Interviewer: The target is a bacterial Roadblock/LAMTOR2 domain-containing protein: MTALSNEEFAKAVDEIAAQTRGGRPVAYYDKDGDCIEFLATHANFWAERIDDLVTVYYDEQTDEVIGSLLKGVSTFIKKHPNCAICVEAGKVRLAHLFIAGGMLTEQAEKNKEFVVQIYRKLVRKAEETKAEAEIAGVC

The starting minibinder is: NDPDKLTYKEFRIVSKAHRFYAQKFYLLREKKAVLEQLLEEARKGENGYDEQQTADYLNEVKAQIDETRAIIFYLDDILYLYDPN

The two are predicted to dock like this:
Amino acid sequence: MTALSNEEFAKAVDEIAAQTRGGRPVAYYDKDGDCIEFLATHANFWAERIDDLVTVYYDEQTDEVIGSLLKGVSTFIKKHPNCAICVEAGKVRLAHLFIAGGMLTEQAEKNKEFVVQIYRKLVRKAEETKAEAEIAGVC
Amino acid sequence: NDPDKLTYKEFRIVSKAHRFYAQKFYLLREKKAVLEQLLEEARKGENGYDEQQTADYLNEVKAQIDETRAIIFYLDDILYLYDPN
Repeated sequence: MTALSNEEFAKAVDEIAAQTRGGRPVAYYDKDGDCIEFLATHANFWAERIDDLVTVYYDEQTDEVIGSLLKGVSTFIKKHPNCAICVEAGKVRLAHLFIAGGMLTEQAEKNKEFVVQIYRKLVRKAEETKAEAEIAGVC
Repeated sequence: NDPDKLTYKEFRIVSKAHRFYAQKFYLLREKKAVLEQLLEEARKGENGYDEQQTADYLNEVKAQIDETRAIIFYLDDILYLYDPN
């Protein structure tokens, strides 16, 4: 057994994490927060919350939509069973979530056209990157 | 100015803070995944790391993840106060 100080151990862990970083998926689900972080391009961004489900990330240089935070993901899926959000083998495609969000926005009493356009851009980014997330325990 | 709404200047500050914590959240989750693998290997005697030290650090990282998520969600609620319309 190697006797490392806590600081030495933390550094060793950081080095291992850095070596594996290049293979990460563009999206991941945090079960404890019921949220997905999605980033199609690793660039500096700024954030704008557009509704209860989505905070959109814009590239700081170009203002292009490059990702989002999604909150209440499992709740959203359960609340909208008619939105054709397919969960297969514990995975959900982010494009399905964004399509559903856009459709619900279009159907709302106060349709916000700029939000619908952001959802369309998010669908495109999710499809381009084949973004999906593991969602445990959601049927 | 309206105390219940975010000015554009305040919005930019909150948006940059949100980015910082989102990036921190990502790095912490990477570290958690590494520690989970190392802990499993340590329990089997496969990697030479101390099991208790690994478990303790994993718990610390989990606490940091919870704290960081709470900050992100708080900032996200503040972002709702920005409505340019």

All structures and effects on binding described here come from computation, not experiment.

What happens with glutamate in place of the binder's Ile65 and leucine in place of Asp76?

Designer: Predicted affinity is about the same. In helix 2, Asp76 forms salt bridges with target Arg49 and Lys71 and a hydrogen bond with Thr55. Leucine trades these for packing against target Thr55 and Leu69, while staying against Arg49. Glu65 brings a negative charge near the target's acidic Asp30 and Asp32. The new packing may offset the electrostatic cost, but the two effects can't be separated. The starting design remains the template, the best design so far, on which the next mutant is built.

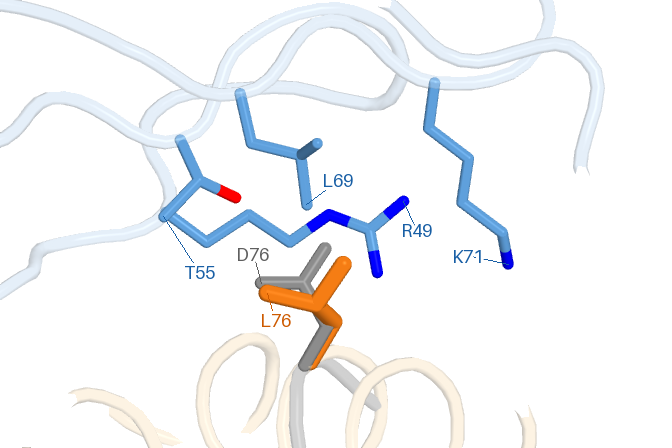
Leucine in place of Asp76, with the old side chain gray, the new one orange, and target Arg49, Thr55, Leu69 and Lys71 blue. In every panel, a dashed line is a polar contact in that particular model; the text counts only contacts that most of the models share.

Interviewer: What about leucine in place of the binder's Arg29?

Designer: This mutant comes out ahead in the prediction. Arg29, in helix 1, rests against target Tyr28, and leucine touches both Tyr28 and Asp30. Nearby, binder Ala22 and Gln23 gain contact with target Tyr57 and Phe45, while binder Phe25 shifts from target Tyr28 to Cys35. A compact nonpolar side chain may let the helix settle more snugly. Leu29 joins the template.

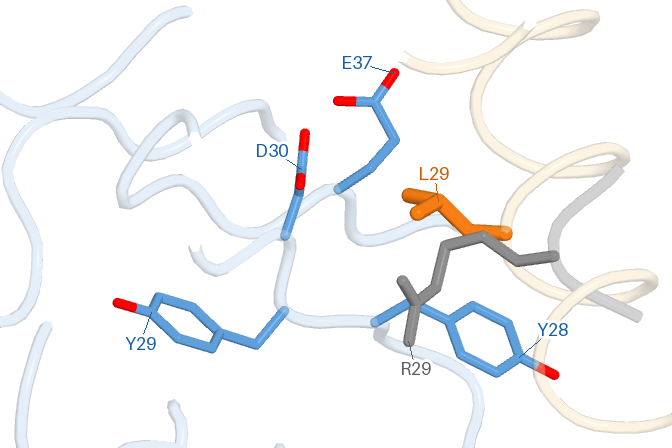
Leucine in place of Arg29, beside target Tyr28, Tyr29, Asp30 and Glu37.

Interviewer: And valine in place of the binder's Ile72?

Designer: Predicted binding hardly moves. Either side chain only grazes target Leu69 from helix 2, so one methyl group probably matters little. Along helix 1, some contacts appear and others vanish. The template keeps isoleucine.

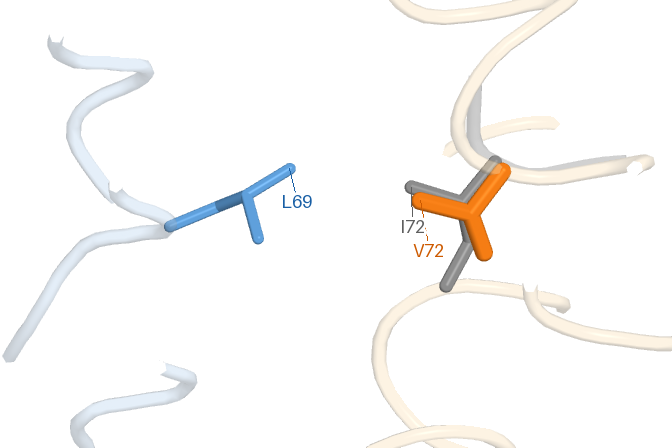
Valine in place of Ile72, near target Leu69.

Interviewer: How does tyrosine in place of the binder's Phe25 fare?

Designer: It comes out level in the prediction. Both rings lie against target Asp30, Cys35 and Glu37, and tyrosine's hydroxyl adds a hydrogen bond to Asp30. That bond may only repay the cost of taking the hydroxyl out of water. Phe25 stays in helix 1.

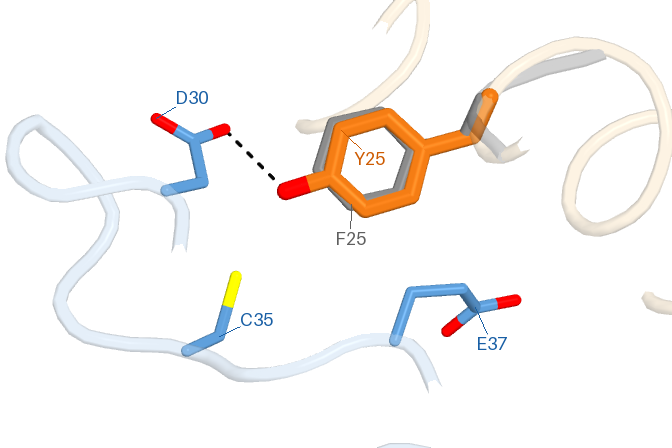
Tyrosine in place of Phe25, with target Asp30, Cys35 and Glu37.

Interviewer: What does lysine in place of the binder's Asp76 do?

Designer: It is predicted to impair binding severely. The salt bridges to target Arg49 and Lys71 give way to a positive charge beside those same basic residues, and binder Tyr26 and Tyr80 lose contacts too. Since the mutant carrying leucine here is tolerated, repulsion is a likelier cause than the missing bridges alone. The template keeps Asp76.

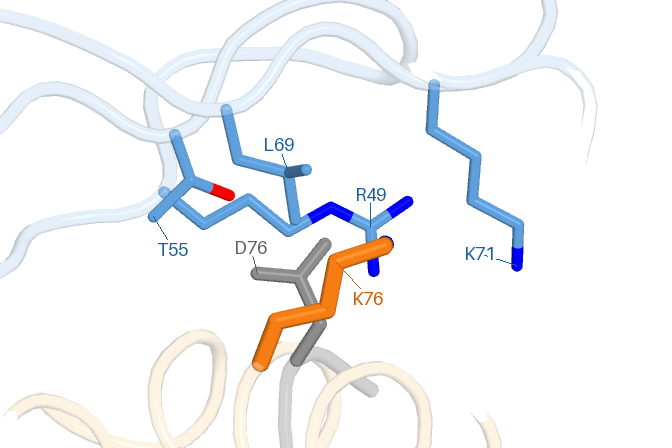
Lysine in place of Asp76, among target Arg49, Thr55, Leu69 and Lys71.

Interviewer: Suppose the binder has methionine in place of Phe25.

Designer: The predicted effect is neutral. Methionine keeps the contact with target Glu37 but gives up Asp30 and Cys35, and binder Asp77 loses its salt bridge to target Lys71. The contacts don't explain why these losses cost so little, but a ring seems optional here. The template is unchanged.

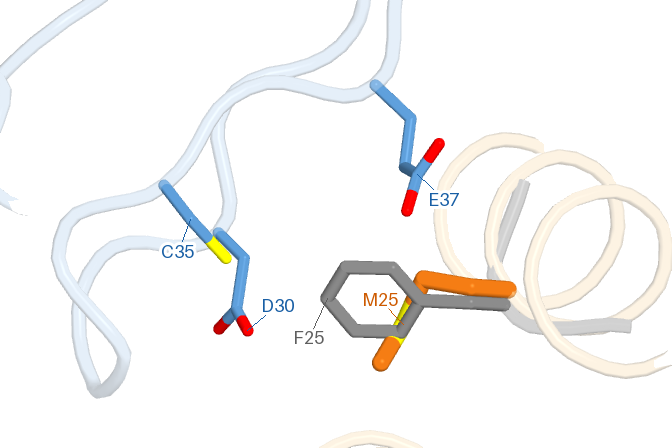
Methionine in place of Phe25, with target Asp30, Cys35 and Glu37.

Interviewer: What about valine in place of Arg69 together with glutamine in place of Leu79, both in the binder's helix 2?

Designer: Predicted affinity is lower. Arg69 forms a salt bridge with target Asp30 and lies along Asp32 and Gly33, whereas valine touches only Cys35. Gln79 exchanges leucine's packing against target Ala47 for hydrogen bonds to the backbone of Ala47 and Arg49. Binder Asp66 also ends up near target Asp30. Removing a positive charge from this acidic patch plausibly hurts, though either substitution could be responsible. Neither is kept.

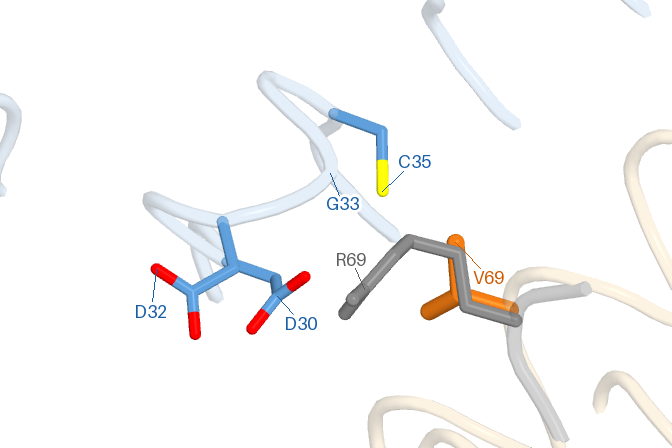
Valine in place of Arg69, near target Asp30, Asp32, Gly33 and Cys35.

Interviewer: And methionine in place of Tyr49, in the loop between the binder's helices?

Designer: There is little change in predicted affinity. Tyrosine covers target Leu4, Phe9 and Ile16, while methionine reaches only Phe9, and binder Val34 and Leu35 lose some packing as well. A hydrophobic contact with target Phe9 may be enough from this position. Tyr49 stays.

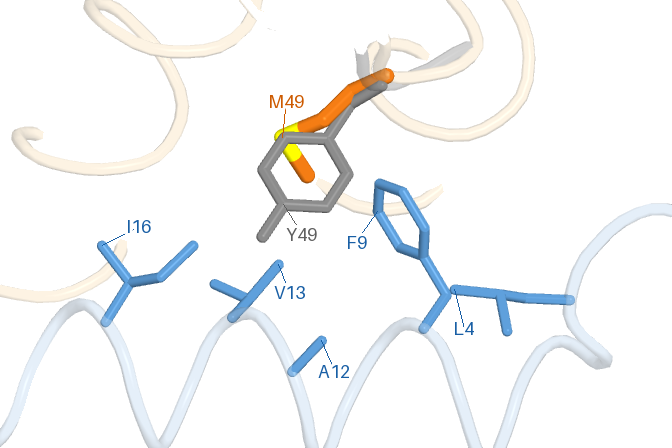
Methionine in place of Tyr49, with target Leu4, Phe9 and Ile16.

Interviewer: How does the binder fare with histidine in place of Asp66 and asparagine in place of Tyr80?

Designer: It roughly ties with the template in the prediction. His66 removes a negative charge near target Asp32 but finds no lasting partner. Further along helix 2, Asn80 still touches target Arg49 but loses tyrosine's packing and hydrogen bonds with Asp51 and Asp52. Relief and loss may cancel, or both may be minor. Neither substitution carries forward.

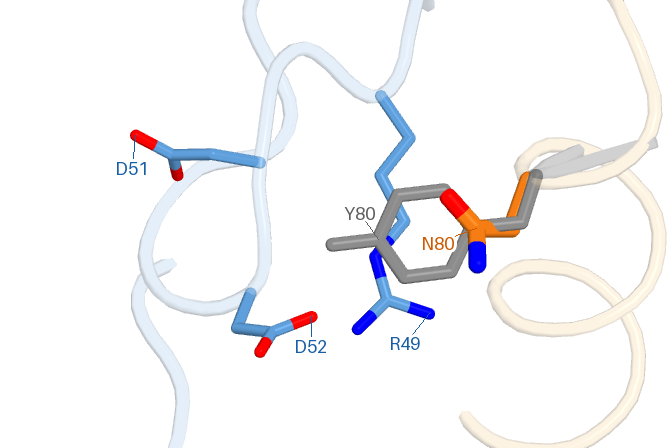
Asparagine in place of Tyr80, beside target Arg49, Asp51 and Asp52.

Interviewer: What follows from tyrosine in place of the binder's Asp77?

Designer: The predicted effect is negative. From helix 2, aspartate pairs with both Arg49 and Lys71 of the target, whereas tyrosine merely brushes Arg49. Binder Phe73 and Tyr80 also lose some packing. A bulky neutral ring probably both forfeits the charge pairing and disturbs its neighbours. The template keeps Asp77.

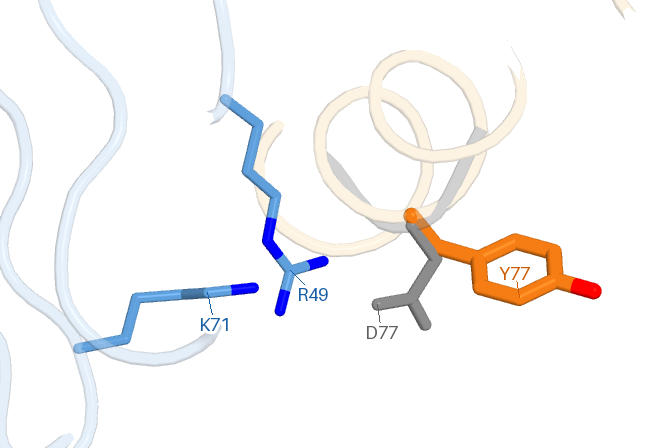
Tyrosine in place of Asp77, with target Arg49 and Lys71.

Interviewer: And tyrosine in place of the binder's Ala33?

Designer: Binding is predicted to stay much as it is. Alanine, in helix 1, scarcely reaches target Tyr28, while tyrosine lies against both Tyr28 and Arg24. Binder Gln23 also gains a hydrogen bond to target Asn44. Why this brings no benefit isn't evident from the contacts. Ala33 stays.

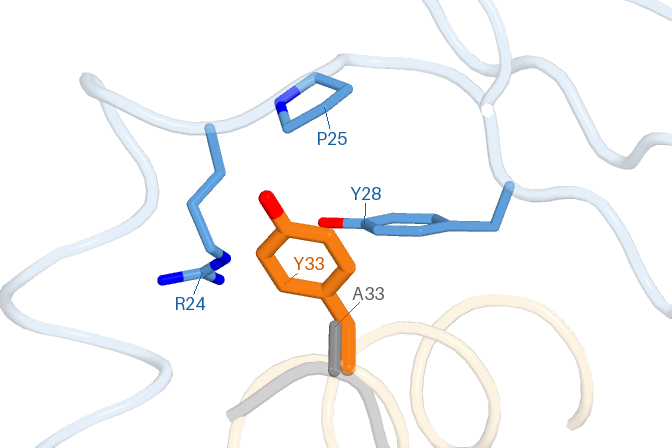
Tyrosine in place of Ala33, near target Arg24, Pro25 and Tyr28.

Interviewer: What about alanine in place of the binder's Arg19?

Designer: That substitution is predicted to boost binding. Arg19, in helix 1, touches target Asn44 and Phe45, hydrogen-bonds to the Phe45 backbone and forms a salt bridge with Glu60. Alanine retains only the Phe45 packing, so the contacts don't account for the gain. Possibly alanine helps by favoring the helix and sparing the cost of immobilizing a long side chain. Ala19 joins Leu29 in the template.

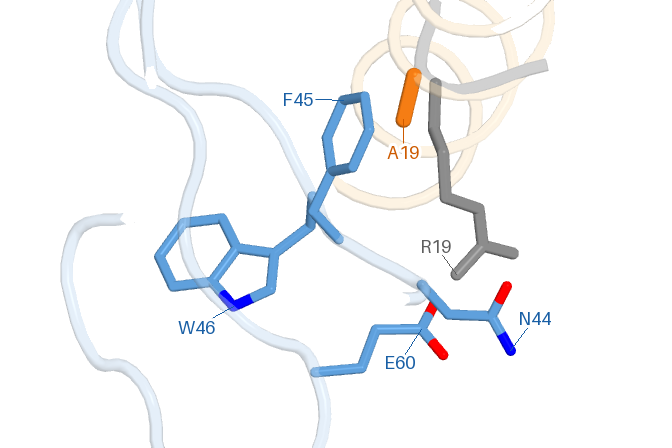
Alanine in place of Arg19, with target Asn44, Phe45, Trp46 and Glu60.

Interviewer: How about phenylalanine in place of the binder's Tyr49?

Designer: The prediction shows no real difference. The ring still meets target Phe9 and Ile16 but leaves Leu4, and binder Val34 slips off target Ile16. As with methionine, the hydroxyl appears dispensable. The template keeps tyrosine.

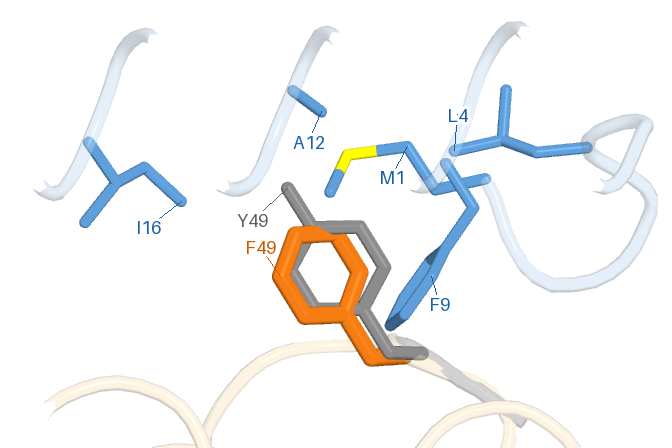
Phenylalanine in place of Tyr49, beside target Leu4, Phe9 and Ile16.

Interviewer: What happens with leucine in place of the binder's Tyr26 and tyrosine in place of Arg69?

Designer: This mutant falls far behind in the prediction. From helix 1, Tyr26 hydrogen-bonds to the backbone of target Val26 and nestles among that residue, Tyr28, Glu37, Leu39 and His42. Leucine holds only Glu37 and Leu39. Tyr69 stays against target Asp32 and Gly33 but cannot form arginine's salt bridge with Asp30. Both losses plausibly contribute, in unknown shares. Neither substitution is kept.

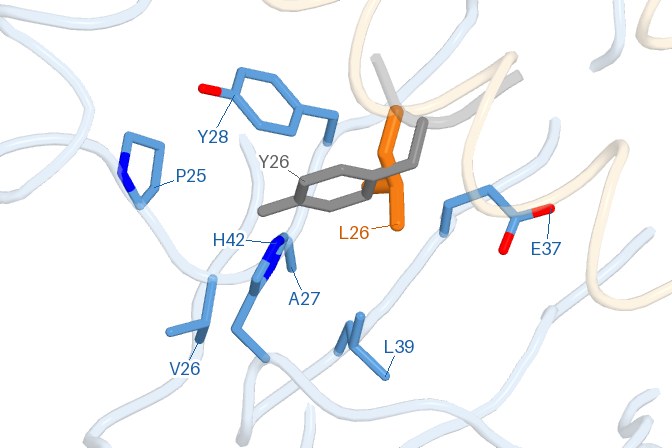
Leucine in place of Tyr26, among target Val26, Tyr28, Glu37, Leu39 and His42.

Interviewer: And valine in place of the binder's Ile72, with glutamate in place of Tyr80?

Designer: Predicted affinity is higher. Glu80 gives up tyrosine's contacts with target Asp51 and Asp52 and forms a salt bridge with Arg49, despite sitting near the negative Asp52. Val72, like isoleucine, only skims target Glu37 and Leu69, and binder Tyr26 gains contact with target Phe38. Valine alone is neutral on an earlier template, which points to glutamate and its new charge pair as the likely source. Both substitutions enter the template.

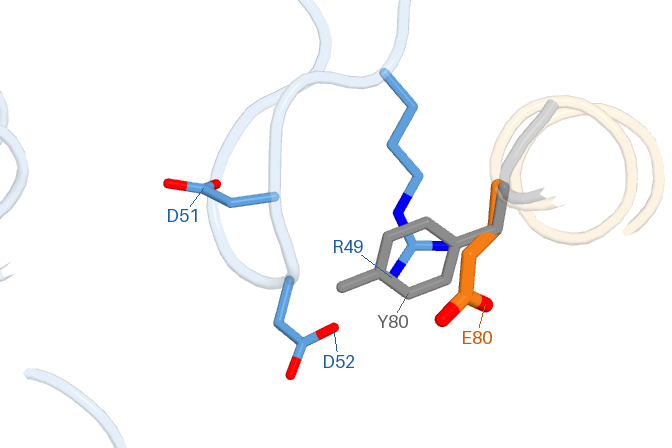
Glutamate in place of Tyr80, with target Arg49, Asp51 and Asp52.

Interviewer: What about phenylalanine in place of His18 and arginine in place of Gln23, in the binder's helix 1?

Designer: Together they leave predicted binding about even. Phe18 keeps histidine's contacts with target Ala47 and Tyr57 and adds Thr55 and Leu69. Arg23 stays on target Phe45 and adds hydrogen bonds to the backbone of His42 and Ala43. Losses elsewhere may offset this, including the salt bridge from binder Lys16 to target Glu60. The template stands.

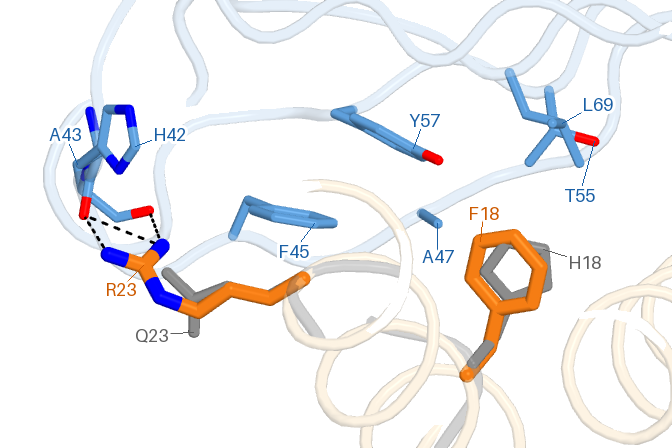
Phenylalanine in place of His18 and arginine in place of Gln23, with target His42, Ala43, Phe45, Ala47 and Tyr57.

Interviewer: Suppose the binder has tyrosine in place of Phe25 and tryptophan in place of Leu29.

Designer: The pair comes out neither ahead nor behind in the prediction. Tyr25 again adds a hydrogen bond to target Asp30. Trp29 keeps leucine's contacts with target Tyr28 and Asp30 and exchanges Glu37 for Tyr29. The site seems to accommodate the extra bulk without rewarding it, so Phe25 and Leu29 stay.

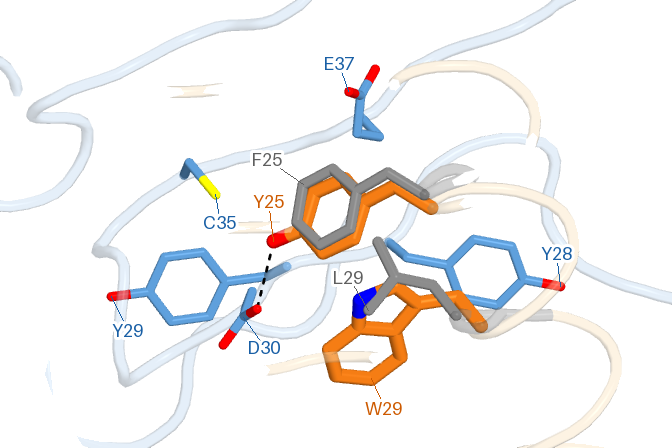
Tyrosine in place of Phe25 and tryptophan in place of Leu29, near target Tyr28, Tyr29, Asp30 and Glu37.

Interviewer: And phenylalanine in place of the binder's Leu27?

Designer: Predicted affinity is essentially unchanged. Leucine, in helix 1, hardly reaches target Arg21 and His42. Phenylalanine rests against both, but binder Tyr26 loses its own contact with His42, so one contact may simply replace another. Leu27 stays.

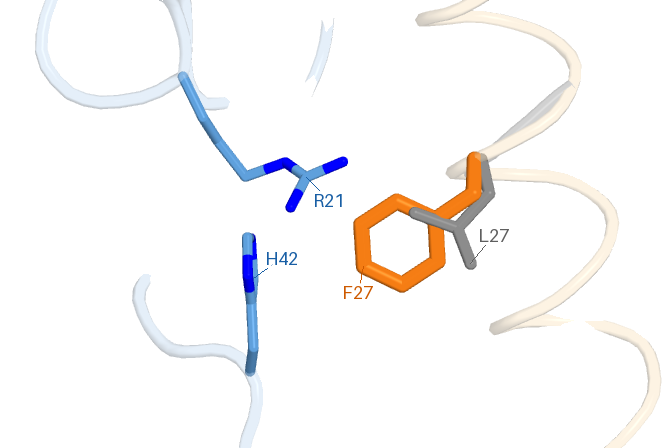
Phenylalanine in place of Leu27, beside target Arg21 and His42.

Interviewer: Which design is best overall?

Designer: The template with alanine in place of Arg19, leucine in place of Arg29, valine in place of Ile72 and glutamate in place of Tyr80. It comes out far ahead of the start in the prediction, and its interface is modelled with confidence.

Its sequence is: NDPDKLTYKEFRIVSKAHAFYAQKFYLLLEKKAVLEQLLEEARKGENGYDEQQTADYLNEVKAQIDETRAIVFYLDDILELYDPN

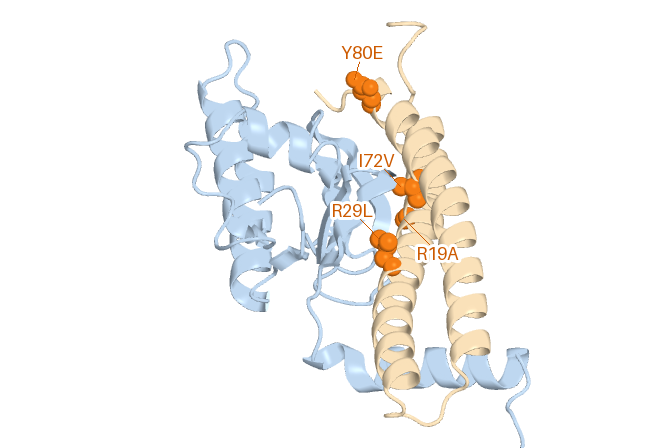
The whole final complex, with the target pale blue, the binder pale orange and the side chains that differ from the start as orange spheres.

Interviewer: So what does this target want from a binder?

Designer: Along helix 2, the predictions favor complementary charges. Binder Asp76, Asp77 and Glu80 face the target's basic Arg49 and Lys71, while binder Arg69 pairs with target Asp30. Both mutants lacking Arg69 fall behind, although each carries another substitution.

Along helix 1, they favor alanine at 19 against target Phe45, a nonpolar side chain at 29 against target Tyr28, and probably tyrosine at 26, which combines broad packing with a backbone hydrogen bond. Binder Val34, Leu35, Leu38, Tyr49 and Tyr57 cover the target's hydrophobic Phe9, Val13 and Ile16, though of these only position 49 is varied. Like position 25, it accepts phenylalanine, tyrosine or methionine.

The predictions argue against a positive charge at 76, a bulky neutral ring at 77, and replacing Tyr26 and Arg69 together. Mutants with larger rings at 18, 27 or 33 add contacts without a predicted gain, so matched charges and a close fit appear to count for more than added bulk.